The starting design was a nanobody, modelled against a 4'-phosphopantetheinyl transferase from Bacillales, and it sat across a strand, a neighbouring loop and a helical face of the enzyme. Every structure and every effect on binding described here came from calculation, and none was measured in an experiment.

The target sequence was: MCKSGLRLFALKIGQQLSQLEWDAFILNLPDEDCIRLMKYKHWKDRQRHLLGNLVVRWTIRRFTDEQQPVQFARNKAGRPYLIGSDSWNGDFNLSHSGDWLVVAFAEKGCVGIDIEKIGELNEEVMAYIMSQAEIKMIHQRPEIDRKCLFYELWTRKESIYKTGLFPNATPKSLDTVQVTNKFQKIYTHSFYVDPEHPVSISWNEGMPPDELTVLDRCLLV

The nanobody, numbered sequentially rather than by an antibody scheme, began as: EVQLVESGGGVVQPGGSLRLSCAASGFLFKNSHMSWVRQAPGKGPEWVSYIHFNGGTTRYADSVKGRFTISRDNSKNTLYLQMNSLRPEDTALYYCAKPLLPGNPGDFDLSSQGTLVTVSS

Modelled complex:
Amino acid sequence: MCKSGLRLFALKIGQQLSQLEWDAFILNLPDEDCIRLMKYKHWKDRQRHLLGNLVVRWTIRRFTDEQQPVQFARNKAGRPYLIGSDSWNGDFNLSHSGDWLVVAFAEKGCVGIDIEKIGELNEEVMAYIMSQAEIKMIHQRPEIDRKCLFYELWTRKESIYKTGLFPNATPKSLDTVQVTNKFQKIYTHSFYVDPEHPVSISWNEGMPPDELTVLDRCLLV
Amino acid sequence: EVQLVESGGGVVQPGGSLRLSCAASGFLFKNSHMSWVRQAPGKGPEWVSYIHFNGGTTRYADSVKGRFTISRDNSKNTLYLQMNSLRPEDTALYYCAKPLLPGNPGDFDLSSQGTLVTVSS
């Protein structure tokens, strides 16, 4: 029995797949999913979405009693969810940034996950999405630390939003610095997959995740 | 169950040394930045030190630079603070924490209960 009820996976998107590799990976994908993948013009976007779809299918096959082929629908925001399962009543969410793809599964309740590559800090963007308390916290730090802090805060806001529990929230209203959790019971933890990629996970049921599994994409064939 | 359990506190004379340990379980310790924080009698919490999840970057409050060393052993899920050249003003309750955000010592996702360090003659 999994102690936390949450499972975390990370994998590298890696080099562009050869045509032979691509054909092998899509062999078990429904035609509708293949059609959707071909709408992405850049190979990296296509490969990212292929691998994300496959990680979700792989995880359901390994960690649930689901016997039927996995099917997905999307809500109005484009967030995928599983349809038709009798054996699993949880949630999943995924995110990508840089060369990383991360996937979270919850046995029960809702989950959101977000990964960001630490990049430039834009003061106009920060003013738009951060609360005054968050801006003050960032500006109180030495300049060398501000980029990291901005993206760490951003992953927390995004992970909370992606749970779907606060559909009308704005980035500013999801204040991660001064909030003593005025939202319903939601928990957020942050961590790193490498020095440039902070990750945050938010969930509403169960214990915090205690293991991160790094997958080789070759296991998804 | 999430746990942070510290040990190694005690009474020491000025100029002495202590090594604090903090054993972690129930969360992604190996992927989390960690901090030591202290609270002197009658004062608010003071951030002491911070270490990256992989041990690659460490930072210290000015008051302890050159005297204290933070380290971690991810194979044992354990955080350490080596405190040398101790002074009476280092007397405090010391606790380990998983910070909500690095460099914000007042906000934590998780913290321990603390171990008392007393520096006196």

Let's walk across the interface. The binder's L28 nestled between target F191 and the loop from P209 to L212. Binder N31 made backbone-to-backbone hydrogen bonding with target Y192, while binder H33 and F53 leaned on that same tyrosine. Over on the helices, binder L101 met target M137, L149 and L153. Salt bridges joined binder R59 to target D145, and binder D109 to target R156.

In each round, an edit was compared with the best design so far, which I'll call the reference.

## Round 1: position 103

We begin with G to E at position 103 of the binder, which was predicted to be neutral. The glycine had only grazed target R141, and the glutamate found no lasting partner, although binder K98 picked up a contact with target H189. You might have expected a salt bridge with an arginine so close, but none appeared. The starting design remained the reference.

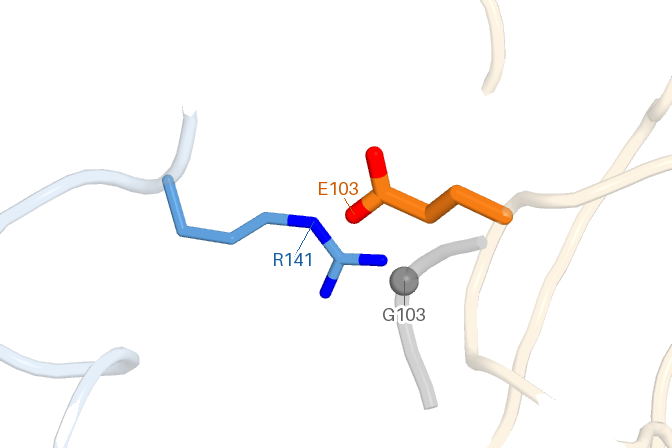
G to E at binder position 103 is shown near target R141, with the old side chain in gray, the new one in orange and the target in blue. Only one of the repeated predictions is pictured each time, with dashes for its possible hydrogen bonds; only those that persist from model to model count as bonds in the text.

## Round 2: position 26

G to S at position 26 scored below the reference. The glycine had lightly brushed target P208, P209 and D210, and with serine the binder could not be placed reliably. Glycine allows backbone shapes that other residues find costly, so perhaps the binder's loop needed that freedom. G26 stayed.

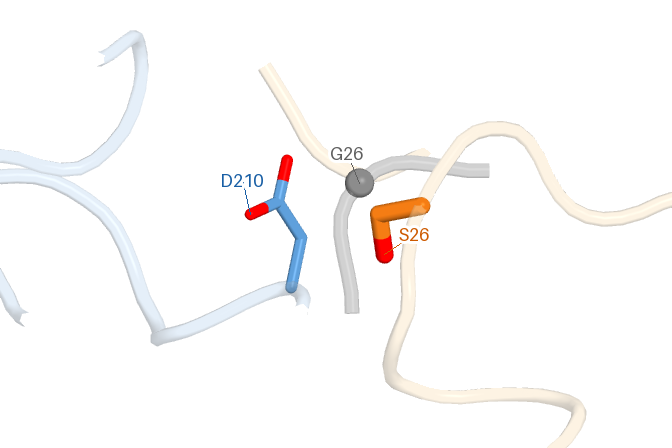
G to S at position 26 is shown beside target D210, with the variant laid onto the reference pose.

## Round 3: position 101

For L to D at position 101, the predicted effect was negative. Leucine had rested against target M137, L149 and L153, a greasy patch on the helices, whereas the aspartate variant had no dependable pose. The likely trouble was that a carboxylate must give up water to enter such a patch and gets little in return. The edit was dropped.

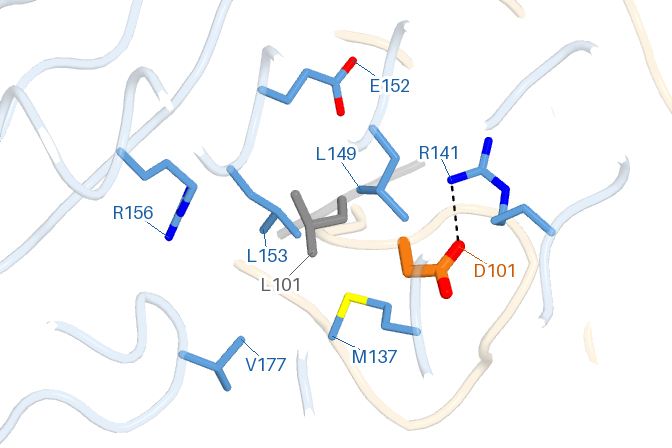
L to D at position 101 is shown among target residues including M137, L149, L153 and R156.

## Round 4: position 28

The calculation disfavored L to F at position 28. Leucine had fitted between target F191 and the loop residues P209, D210, E211 and L212. With phenylalanine, the binder's placement became uncertain. The side chain was still hydrophobic, which suggested that the larger, flat ring was a poor shape for the space. The reference kept its leucine.

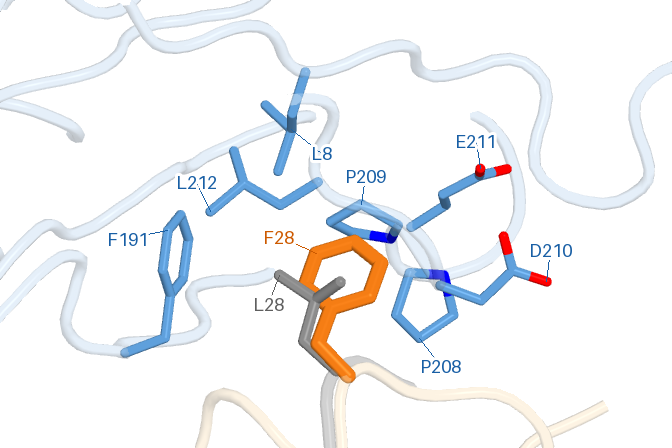
L to F at position 28 is overlaid on the reference pose, near target L8, F191 and P208 through L212.

## Round 5: position 28

L to Y at position 28 was predicted to be deleterious. Again, leucine's seat between target F191 and the loop gave way to a complex too uncertain to interpret. Tyrosine brings the same ring plus a hydroxyl, so the two aromatic variants together pointed to limited room at this site. The reference did not change.

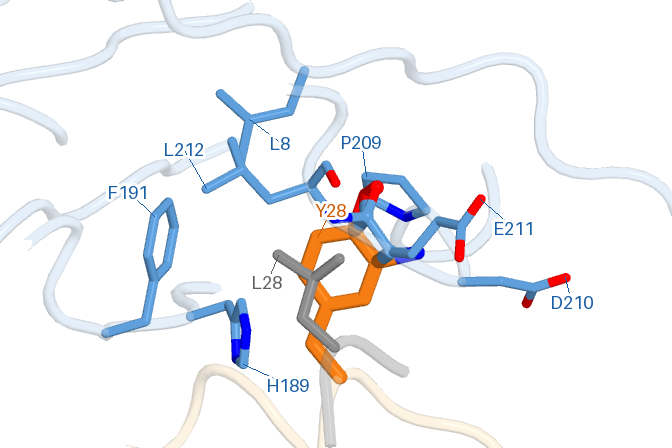
L to Y at position 28 is shown with target L8, H189, F191 and P209 through L212.

## Round 6: position 101

With L to I at position 101, the nanobody was predicted to bind better. Isoleucine touched target M137, L149 and L153, just as leucine had, and elsewhere binder V2 gained a contact with target M207.

Notice how small the chemical change was. These residues are isomers, but isoleucine branches closer to the backbone. It preserved the hydrophobic character that aspartate had removed, and it may have fitted the patch more snugly or steadied the binder's loop. I101 was carried forward into the new reference.

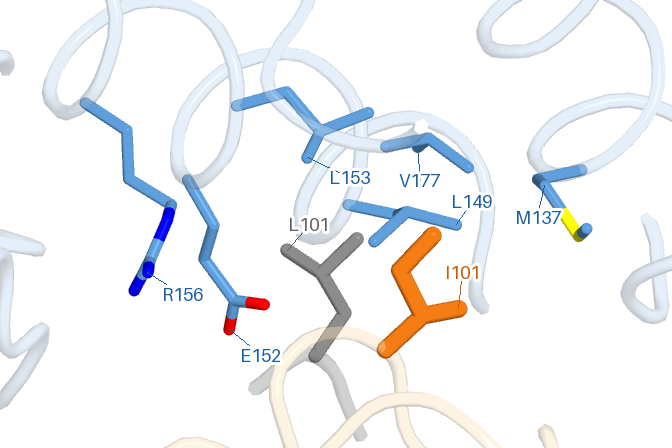
L to I at position 101 is shown with target M137, L149, E152, L153, R156 and V177.

## Round 7: position 52

H to T at position 52 scored above the reference. Neither histidine nor threonine kept up any contact with the target, so the contacts did not explain this result. An indirect effect was possible, since the next binder residue, F53, lay in the interface. T52 joined I101 in the reference.

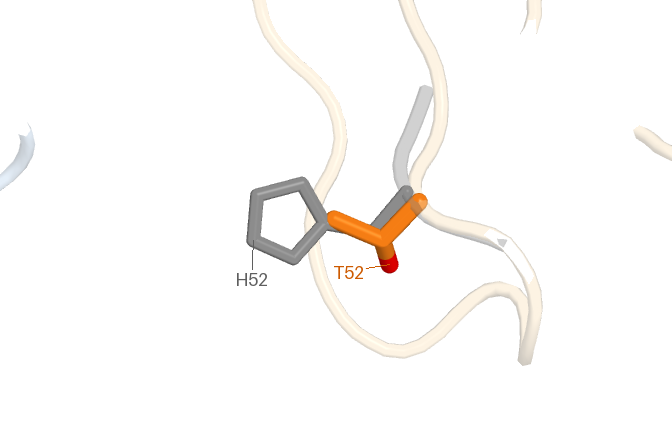
H to T at position 52 is shown with no target residue close enough to be drawn.

## Round 8: position 32

S to N at position 32 was strongly disfavored by the calculation. Serine had made only glancing contact with target S190 and F191, and asparagine left the binder without a trustworthy placement. Next door, binder N31 was paired with the target strand, so a longer side chain may have crowded that close approach. A light contact, then, need not mean spare room. S32 was retained.

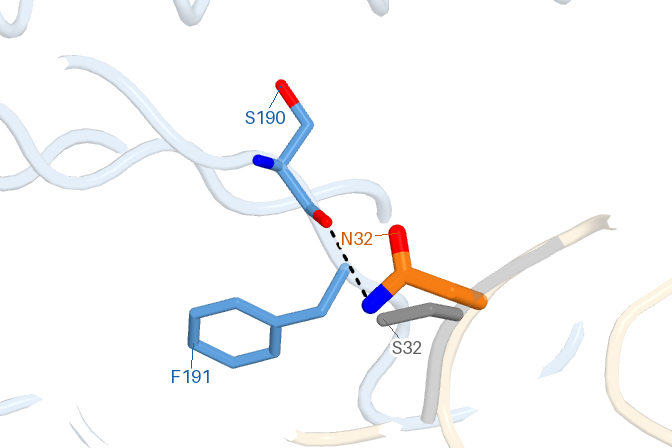
S to N at position 32 is shown against target S190 and F191.

## Round 9: position 53

F to Y at position 53 was predicted to bind far worse. Phenylalanine had lain against target Y192, D194 and P195. Tyrosine kept those neighbours and added a hydrogen bond to the backbone of D194, but the binder shifted on the target. One reading is that accommodating the hydroxyl cost more across the interface than the new bond repaid. The reference kept F53.

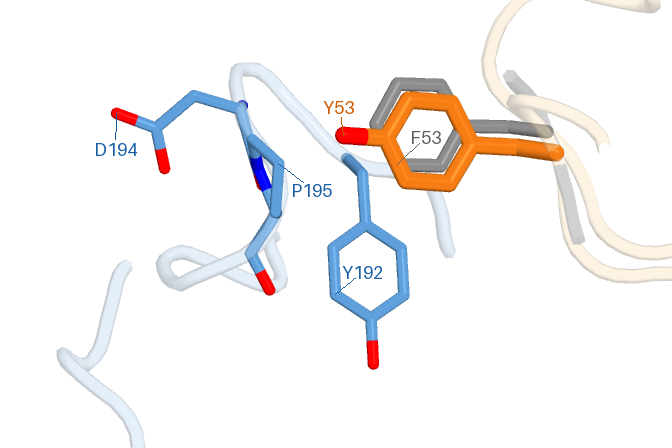
F to Y at position 53 is shown with target Y192, D194 and P195.

## Round 10: position 28

The predicted effect of L to T at position 28 was large and negative. Where leucine had bridged target F191 and the P209 to L212 loop, threonine yielded no convincing arrangement. Being shorter and more polar, it probably could not fill that space. Taken with the aromatic variants, this suggested a site suited to a medium-sized aliphatic side chain, and L28 stayed.

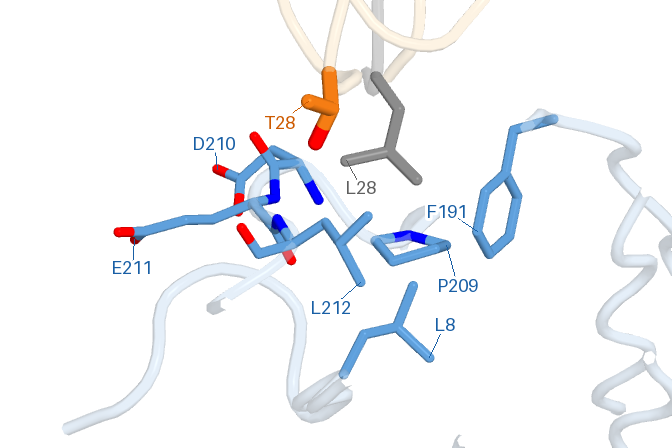
L to T at position 28 is laid onto the reference pose, beside target L8, F191 and P209 through L212.

## Round 11: position 103

G to S at position 103 was predicted to be beneficial. Glycine had scarcely reached target R141. Serine used its backbone to hydrogen-bond with target R141 and E152, offered its hydroxyl to E152, and settled against L149.

Its neighbours adjusted too. The backbone of binder L100 gained a hydrogen bond to target R156, binder I101 came against that arginine, and binder P102 against target E152. In exchange, binder V2 left target M207, and hydrogen bonds were lost from binder H33 to target E152 and from the binder's P102 backbone to target R141.

Why serine, when glutamate had made no difference? Plausibly, a small hydrogen-bond donor suited the acidic E152 in a way that a long, negative side chain could not. S103 entered the reference alongside T52 and I101.

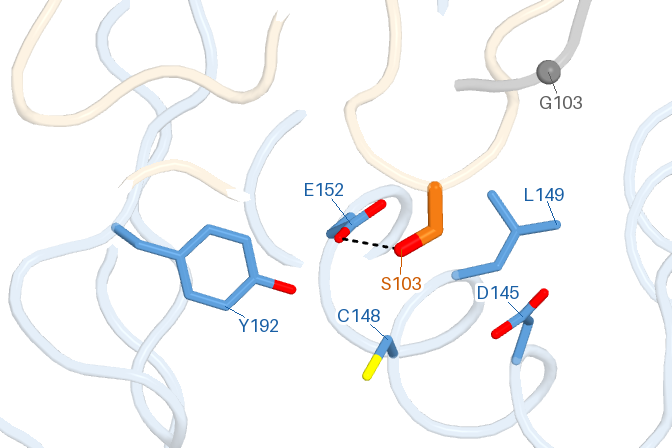
G to S at position 103 is shown with target D145, C148, L149, E152 and Y192, with the old binder laid onto the new pose.

## Round 12: position 102

P to H at position 102 scored far below the reference. Proline had sat against target E152, S190 and Y192, where helix met strand. Histidine instead touched target P142 and D145, hydrogen-bonding to D145 and, through its backbone, to R141.

The binder moved, its I101 lost target M137 and L153, and its L100 lost the hydrogen bond to target R156. The new polar contacts were apparently a poor trade for that grip on the helices, and the edit was set aside.

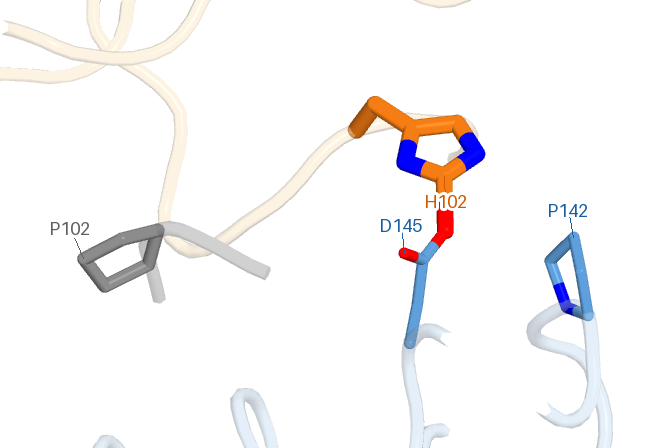
P to H at position 102 is shown near target P142 and D145, with the old binder laid onto the new pose.

## Round 13: position 104

N to D at position 104 was predicted to be neutral. Asparagine had touched target M137 and L149. Aspartate kept only M137, and the backbone of binder S103 lost its hydrogen bond to target R141. Those contacts seemed either dispensable or offset by something else. With nothing gained, the reference kept N104.

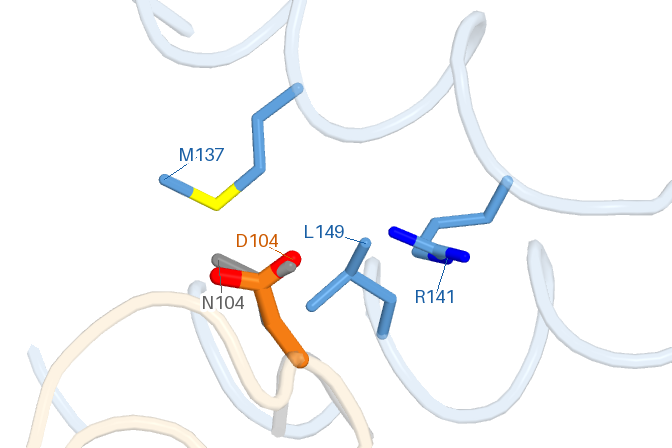
N to D at position 104 is shown with target M137, R141 and L149.

## Round 14: position 102

P to N at position 102 was predicted to be highly deleterious. Proline had been seated against target E152, S190 and Y192, but no reliable complex emerged with asparagine. As with histidine, a polar residue had replaced a compact ring that restrains the backbone. Proline probably both filled its site and shaped the binder's loop, and it remained in the reference.

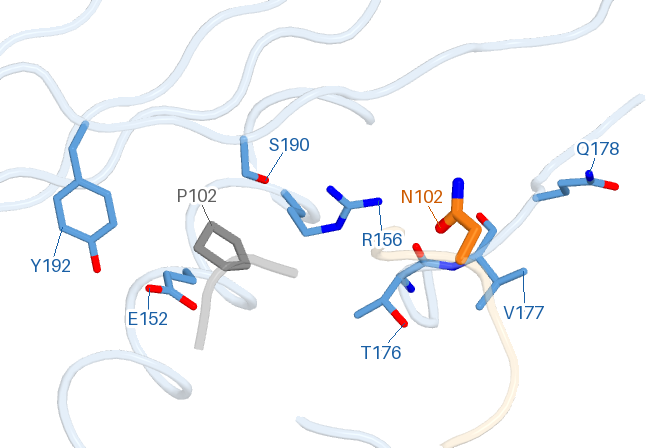
P to N at position 102 is laid onto the reference pose, among target residues including E152, R156, S190 and Y192.

## The design and its target

The best design overall carried H to T at position 52, L to I at position 101 and G to S at position 103. It scored far above the start, and its interface was predicted with confidence.

Its sequence was: EVQLVESGGGVVQPGGSLRLSCAASGFLFKNSHMSWVRQAPGKGPEWVSYITFNGGTTRYADSVKGRFTISRDNSKNTLYLQMNSLRPEDTALYYCAKPLIPSNPGDFDLSSQGTLVTVSS

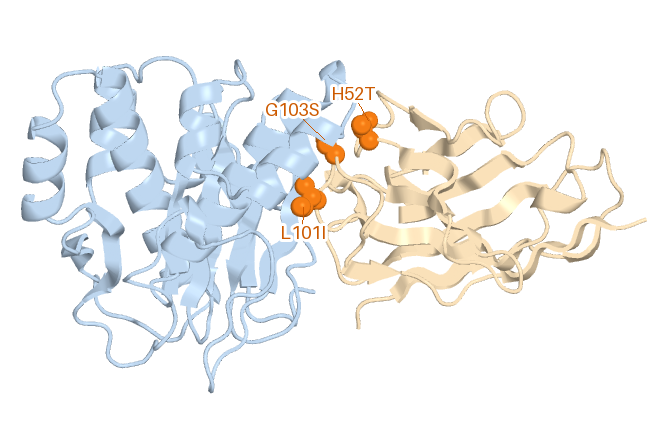
The whole final complex is shown with the target in pale blue, the binder in pale orange and the side chains that differ from the start as orange spheres.

So what did this target want from a binder? Along its strand and loop, the predictions favored a medium aliphatic side chain at binder position 28, backbone pairing from N31, and a plain phenyl ring at 53. Small residues were preferred at 26 and 32, and threonine over histidine at 52, for reasons the contacts left open.

On the helical face, they favored hydrophobic isoleucine at binder position 101, rigid proline at 102, and a small hydrogen-bond donor at 103 to meet target E152. Binder R59 kept its salt bridge to target D145, and position 104 accepted either asparagine or aspartate.

What the predictions advised against in the binder was an aromatic or short polar residue at 28, extra bulk at 26 or 32, a ring hydroxyl at 53, a negative charge at 101, and a polar replacement for the proline at 102.